User: The target is the bacillithiol system redox-active protein YtxJ from a Planctomycetota bacterium.

Target sequence: MSSTAITNETALREWISSDEPRWLFKHSNACGISTAAFDAYHEHLQVHPEQPSAHLVIQTHRPLSNLTAEILGRVHQSPQLFLIRGGEVLWTATHWSISAAAMASAWDAHAA

Starting minibinder: SVEELIRLIEALLRALRRKRERARSSGSGSAAARAKEGMYEAMIRYLERLRKRVRRGEFDREEIKHGLRLMMEVLDPEGEREIIEGVEEVIRD

Predicted structure:
Amino acid sequence: MSSTAITNETALREWISSDEPRWLFKHSNACGISTAAFDAYHEHLQVHPEQPSAHLVIQTHRPLSNLTAEILGRVHQSPQLFLIRGGEVLWTATHWSISAAAMASAWDAHAA
Amino acid sequence: SVEELIRLIEALLRALRRKRERARSSGSGSAAARAKEGMYEAMIRYLERLRKRVRRGEFDREEIKHGLRLMMEVLDPEGEREIIEGVEEVIRD
Repeated sequence: MSSTAITNETALREWISSDEPRWLFKHSNACGISTAAFDAYHEHLQVHPEQPSAHLVIQTHRPLSNLTAEILGRVHQSPQLFLIRGGEVLWTATHWSISAAAMASAWDAHAA
Repeated sequence: SVEELIRLIEALLRALRRKRERARSSGSGSAAARAKEGMYEAMIRYLERLRKRVRRGEFDREEIKHGLRLMMEVLDPEGEREIIEGVEEVIRD
């Protein structure tokens, strides 16, 4: 149900490398667009608590945000949401593309 | 004023909700229609939260203008003119 906060490099690398599909949300807690998107992310997870999910907070863990961009090969955005498996990005969205509808669609198309 | 800002946000919310409904109705199954619906949902959610903050006096005008400019960057000037005009009105003051 609740997204796991990632606060160290080992946890991040293990999350990204797992062979099970999973969410990773890069959240800015000082940004209204990110806050609204994060609310939608949690709303989706309330309906789908079986989908593994994690987030990192950019303001407090900038090195992890930078490392995520390096590992996944995707330019940093905030907010930014990834659906990943085995170190690969299956789907991603930023800003206004993050919604509960988009997450449901992405999971069905790429992780199911 | 706070009251005028709330009126403008509510007008934007009405326009976005109409657009979301049209996207739901005219394009069921279409990937483009689903993407538009999701975009309007995200904007509505942002504005609903913004309206609550404005009602509480917990807002920064420059932050609001920044978020609304980001909305304009992804809107189609021809198909979403009403929303763009509403955003421009808020940005002007």

All structures and binding outcomes here are computed from models of the complex, not measured.

The first variant is p.Ala42Val, in the binder's second helix, where alanine rests against target Trp96. Is that bad news for binding?

Expert: No, the prediction is neutral. Valine keeps that contact and reaches target Ala36 and Ser99, but binder Arg45 leaves target Ala40 and binder Arg49 leaves target Ala36. Gains and losses may cancel, and the parent stays.

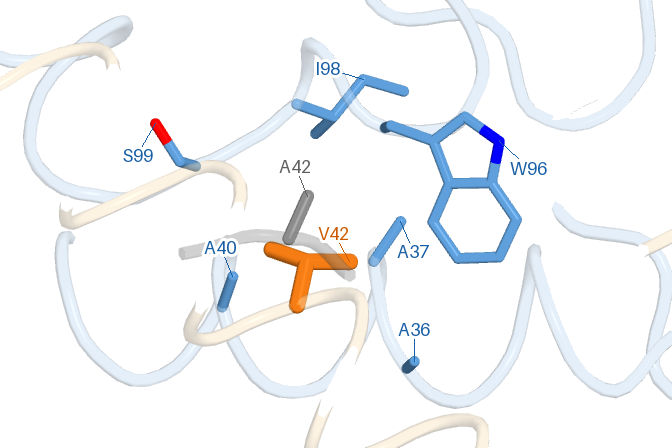
Binder p.Ala42Val near target Ala36, Trp96 and Ser99, with the old side chain gray, the new one orange and target residues blue. These views use one predicted model apiece and draw its polar contacts as dashes; the text counts only contacts that most of the models share.

User: Binder Met43 in helix 2 and Val74 in helix 3 both lie against target Trp96. Should p.Met43Ser with p.Val74Gly go into affinity maturation?

Expert: No, the pair seems to undermine binding severely, and no reliable complex is predicted. Both mutations remove nonpolar surface from around the tryptophan, a plausible cause, though their effects can't be separated.

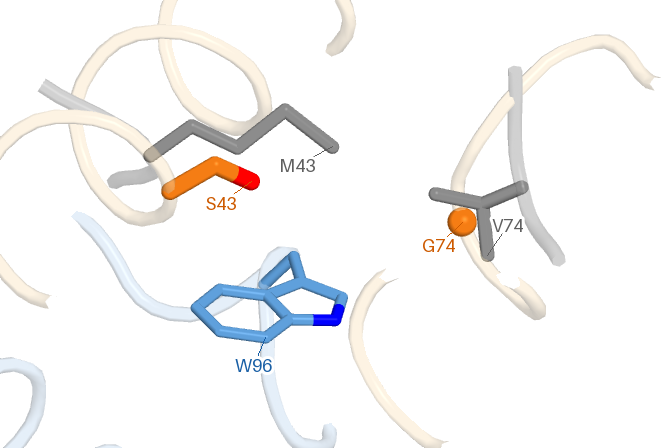
Binder p.Met43Ser and p.Val74Gly with target Trp96.

User: Binder Leu70, in helix 3, touches target Ile33 and hydrogen-bonds to the backbone of target Trp96. Is the binder worse than the parent after p.Leu70Val?

Expert: Yes, it is predicted to bind worse. Valine keeps both interactions, so the contacts don't explain the drop.

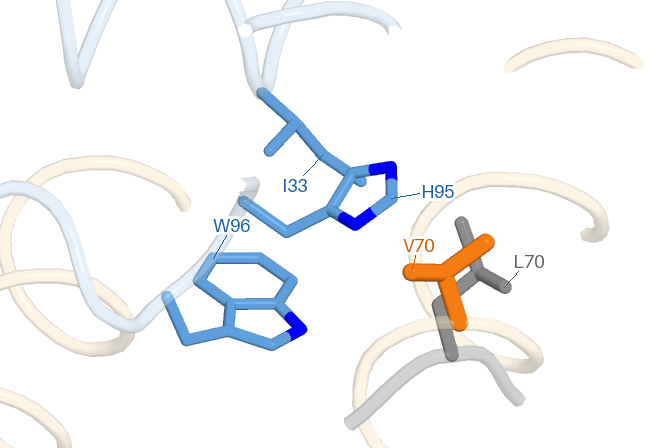
Binder p.Leu70Val beside target Ile33, His95 and Trp96.

User: Binder Arg49, in helix 2, leans on target Ala36. Does p.Arg49Gln improve complementarity?

Expert: No, modelled binding is essentially unchanged. Glutamine still touches target Ala36 and adds hydrogen bonds to its backbone and to target Asp39. Exposed polar groups already bond with water, which may be why these bring no net gain. The mutation isn't kept.

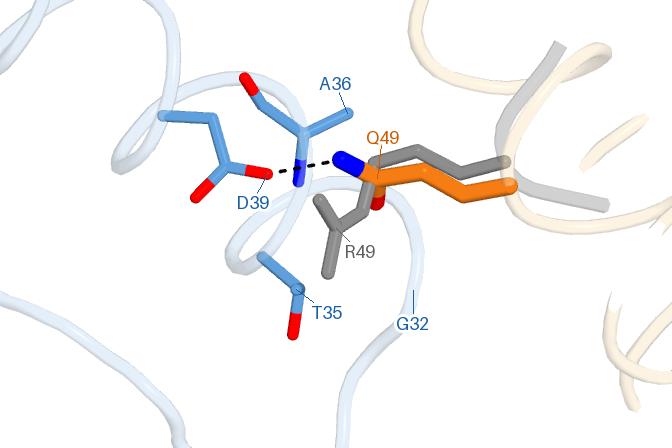
Binder p.Arg49Gln near target Ala36 and Asp39.

User: Back at binder Leu70, with its contacts to target Ile33 and the Trp96 backbone, does p.Leu70Tyr make the binder stickier?

Expert: No, less sticky in the prediction. Tyrosine touches target Ile33 and His95, but the hydrogen bond to Trp96 disappears. The ring may hold the two backbones apart, although valine's result shows that keeping this bond isn't sufficient.

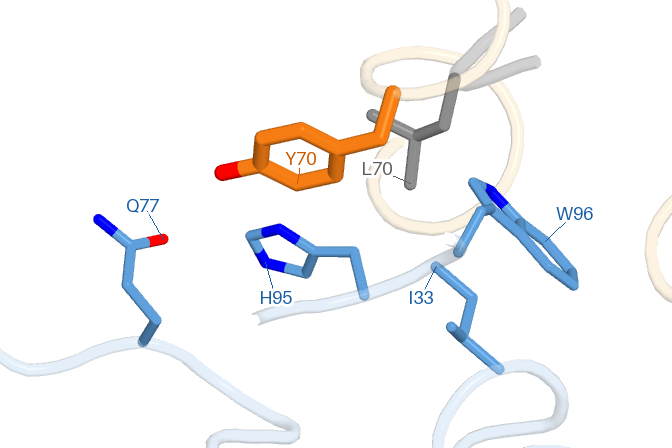
Binder p.Leu70Tyr among target Ile33, His95 and Trp96.

User: Binder Met43 contacts target Trp96, while binder Arg45, also in helix 2, covers target Ala36 and Ala40 and forms a salt bridge with target Glu43. What's the outcome of p.Met43Phe with p.Arg45Ile?

Expert: A large predicted reduction, with no trustworthy placement of the binder. Isoleucine cannot form the salt bridge, and a rigid phenyl ring may crowd the tryptophan. Either or both could be responsible.

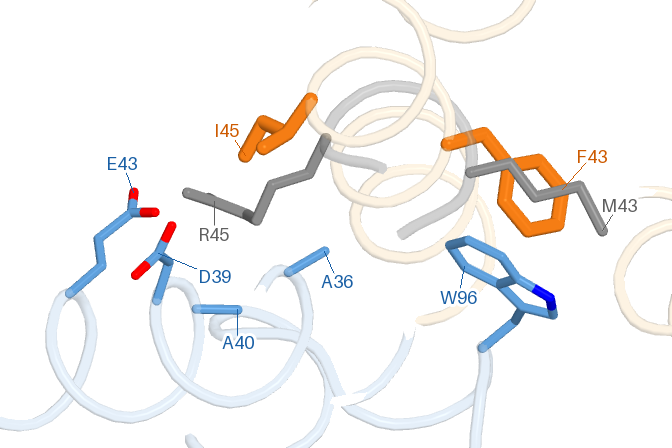
Binder p.Arg45Ile and p.Met43Phe with target Ala36, Ala40, Glu43 and Trp96.

User: Binder Glu41 in helix 2 grazes target Ser99, and binder Gly67 in helix 3 grazes target Ile33 and Trp96. Is p.Glu41Thr with p.Gly67His bad news?

Expert: Yes, predicted binding suffers badly, and the docking becomes uncertain. A glycine with little contact can still matter by leaving room, which histidine might fill. The threonine could contribute too.

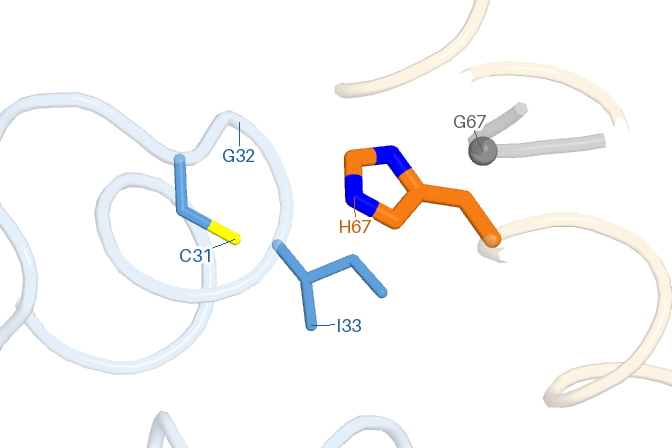
Binder p.Gly67His near target Cys31, Gly32 and Ile33.

User: Binder Glu63, in helix 3, only brushes target Gly32. Should p.Glu63Asp go into affinity maturation?

Expert: Yes, it is predicted to boost binding. Aspartate settles against target Cys31 and hydrogen-bonds to the Gly32 backbone, while binder Leu70 shifts from target Ile33 onto His95 and Trp96. Being one carbon shorter probably puts the carboxylate where the backbone NH can reach it at the start of the target's helix, with less flexibility to give up. This variant becomes the parent.

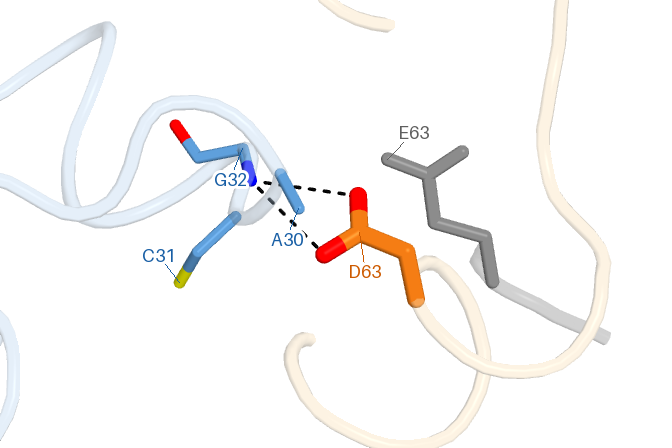
Binder p.Glu63Asp beside target Ala30, Cys31 and Gly32.

User: Binder Ala35, in helix 2, has no consistent contact with the target. Is the binder worse than the new parent after p.Ala35Glu?

Expert: Yes, it is expected to bind worse. Glutamate reaches target Ala102, while binder Arg45 loses target Ala40. Bringing a charge to a nonpolar surface without a hydrogen-bond partner may cost more than the contact returns.

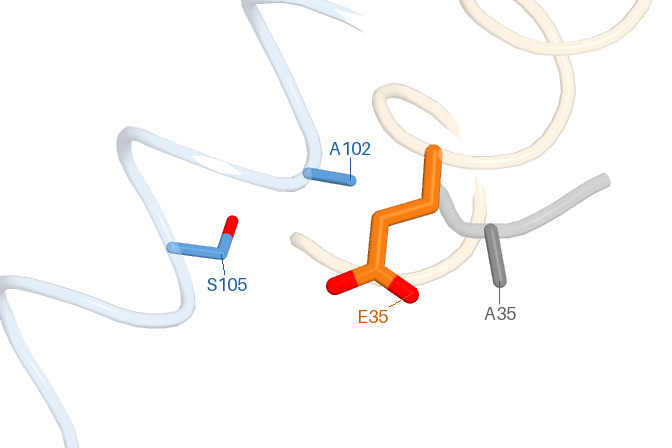
Binder p.Ala35Glu near target Ala102 and Ser105.

User: In the parent, binder Ala42 touches target Trp96, and binder Leu70 touches target His95 and Trp96 and bonds to the latter's backbone. Does p.Ala42Val with p.Leu70Ser improve complementarity?

Expert: No, computed binding stays about level. Valine contacts target Ala36, Trp96 and Ser99. Serine gives up leucine's packing but keeps the backbone bond and adds another hydrogen bond to target Trp96.

Elsewhere, binder Val74 gains contact with that tryptophan, binder Arg49 moves from target Ala36 to Thr35, and binder Asp63 loses its hold on target Cys31 and Gly32. These changes may offset each other, and neither mutation is carried forward.

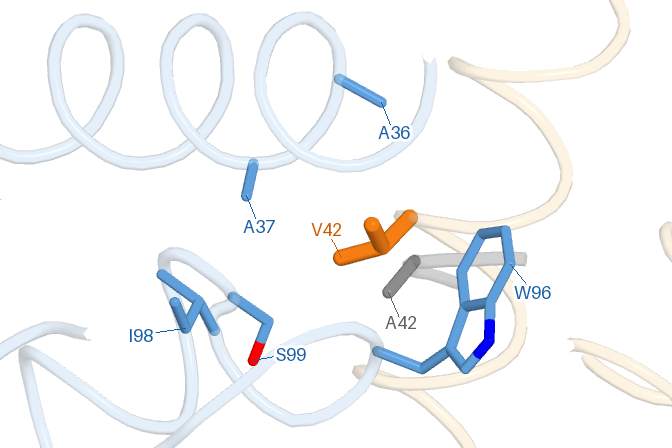
Binder p.Ala42Val with target Ala36, Trp96 and Ser99.

User: Binder His66, in helix 3, lightly touches target Cys31 and Ile33. Does p.His66Asn make the binder stickier?

Expert: No, the models make it less sticky. Asparagine retains only a faint contact with target Ile33. The broader histidine ring may cover this nonpolar edge better, but such marginal contacts explain little.

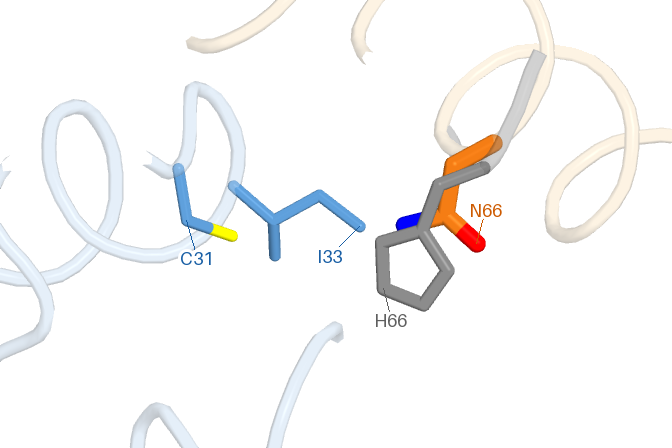
Binder p.His66Asn beside target Cys31 and Ile33.

User: Binder Gly67 skims target Ile33 and Trp96. What's the binding outcome of p.Gly67Lys alone?

Expert: A steep predicted reduction, with no dependable bound arrangement. This time the loss belongs to position 67. The target likely approaches helix 3 too closely here for a long, charged side chain, and lack of room would also fit the earlier histidine result.

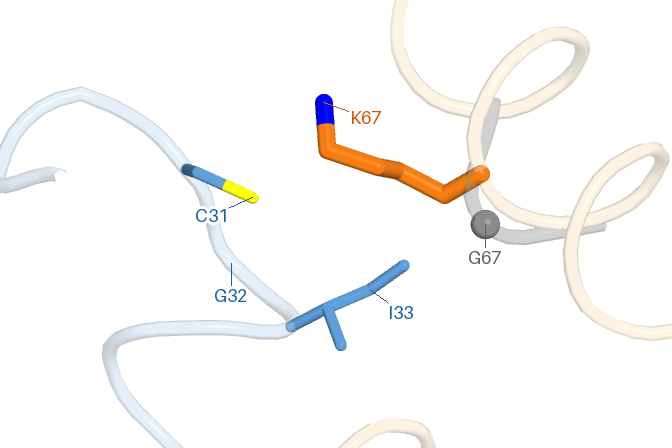
Binder p.Gly67Lys near target Cys31, Gly32 and Ile33.

User: Binder Arg45 lies across target Ala36 and Ala40 and pairs with target Glu43. Is p.Arg45Met bad news?

Expert: Yes, modelled binding suffers. Methionine touches target Asp39 and Ala40, but the salt bridge and the Ala36 contact are gone. With two acidic target residues nearby, the positive charge probably matters. Isoleucine also removed it, in a double mutant that fared poorly.

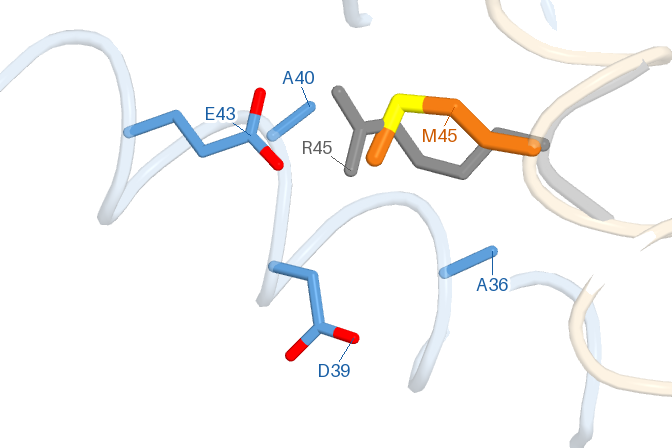
Binder p.Arg45Met among target Ala36, Asp39, Ala40 and Glu43.

User: Binder Tyr46, in helix 2, sits against target Gly32, Ile33 and Trp96, and binder Met43 shares the tryptophan. Should p.Met43Phe with p.Tyr46Phe go into affinity maturation?

Expert: No, the pair appears to weaken binding drastically, leaving no convincing model of the complex. Position 46 loses only a hydroxyl, and p.Met43Phe has featured in another large drop, so suspicion leans toward position 43. A role for the hydroxyl can't be excluded.

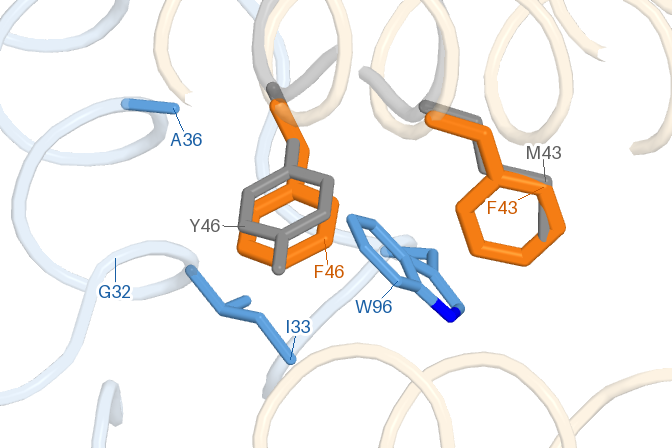
Binder p.Tyr46Phe and p.Met43Phe, overlaid on the parent's pose, with target Gly32, Ile33 and Trp96.

User: What about p.Tyr46Gly alone, replacing the ring that meets target Gly32, Ile33 and Trp96? Is that a worse binder than the parent?

Expert: Yes, far worse by prediction, and it finds no reliable position on the target. The ring bridges the target's Gly32–Ile33 patch and its Trp96 loop, so removing it probably hollows out the interface. Glycine may also destabilize the binder's helix.

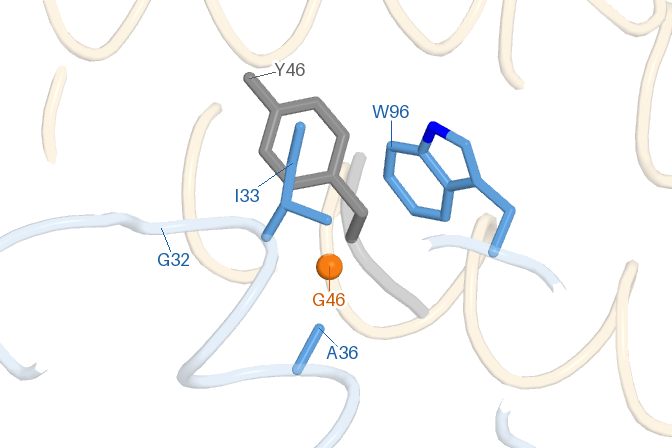
Binder p.Tyr46Gly with target Gly32, Ile33, Ala36 and Trp96.

User: Binder Met43 rests on target Trp96, and binder Gly67 just reaches target Ile33 and Trp96. Does p.Met43Phe with p.Gly67Trp improve complementarity?

Expert: No, predicted binding worsens sharply, and the binding mode is unresolved. Two added rings probably overfill the space around the target's tryptophan. That fits the other variants at both positions, without showing which mutation does more harm.

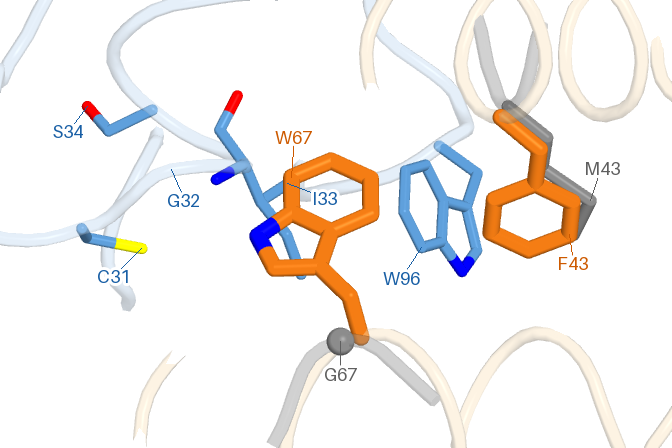
Binder p.Gly67Trp and p.Met43Phe, overlaid on the parent's pose, near target Gly32, Ile33 and Trp96.

User: In the parent, binder Ala35 has no steady partner and binder Ala42 touches target Trp96. Does p.Ala35Glu with p.Ala42Val make the binder stickier?

Expert: Yes, much stickier in the predictions. Glutamate touches target Ala102 and now hydrogen-bonds to Ser105, while valine trades target Trp96 for Ala36 and Ser99. Binder His66 gains packing against target Ile33, though binder Arg45 leaves target Ala36 and Ala40, and binder Arg49 leaves target Ala36.

Alone, the glutamate lowered predicted binding, and the valine was neutral in the starting design, so the gain seems to need the combination. Valine may reseat helix 2 enough for the carboxylate to find a partner. Both mutations are kept.

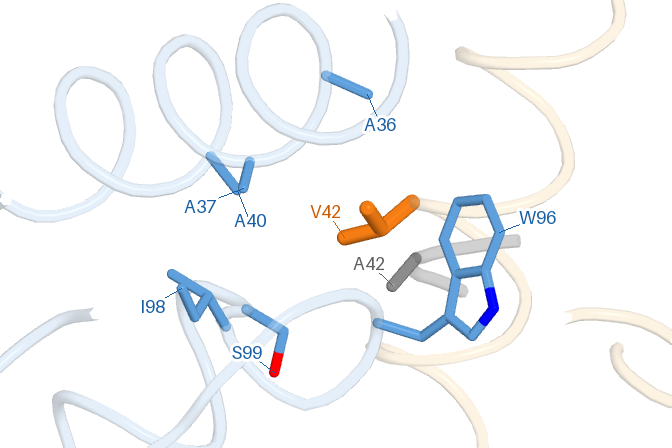
Binder p.Ala42Val near target Ala36, Trp96 and Ser99.

User: Which design is best overall?

Expert: The one carrying p.Ala35Glu, p.Ala42Val and p.Glu63Asp. Its interface is modelled with confidence, and it is predicted to bind far better than the starting design.

Final sequence: SVEELIRLIEALLRALRRKRERARSSGSGSAAAREKEGMYEVMIRYLERLRKRVRRGEFDREDIKHGLRLMMEVLDPEGEREIIEGVEEVIRD

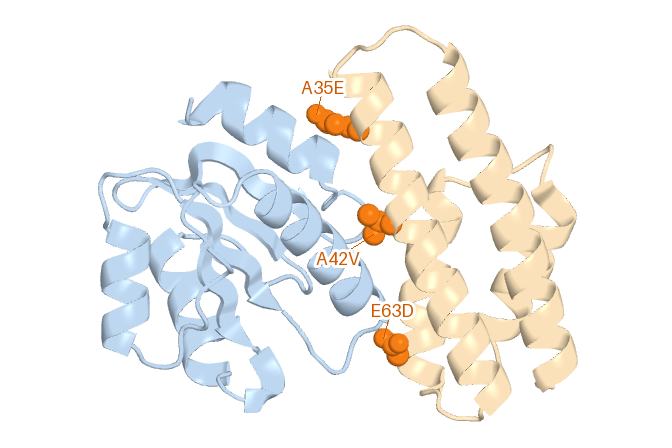
The whole final complex, with the target pale blue, the binder pale orange and side chains that differ from the start as orange spheres.

User: What does this target want from a binder?

Expert: The predictions favor a close, mostly nonpolar enclosure for target Trp96, formed by binder Met39, Met43, Tyr46, Leu70 and Met71. They favor keeping the aromatic ring at 46, which also covers target Gly32 and Ile33, and the space left by glycine at 67. Flexible methionine is the safest choice at 43, although it was never changed alone. At 70, leucine does better than valine or tyrosine, while serine is tolerated alongside Val42.

Around that core, the models favor a few well-placed polar groups. Binder Asp63 bonds to the target Gly32 backbone, binder Arg45 pairs with target Glu43, and binder His66 covers target Ile33. Binder Glu35 reaches target Ser105 when accompanied by Val42, which fits against target Ala36 and Ser99. Binder Arg49 ends up paired with target Asp39, though glutamine served about as well in the starting design.

The predictions argue against bulky side chains at binder position 67, stripping or crowding the residues around target Trp96, swapping the charge at binder position 45 for a nonpolar group, and introducing a carboxylate with no partner to bond to.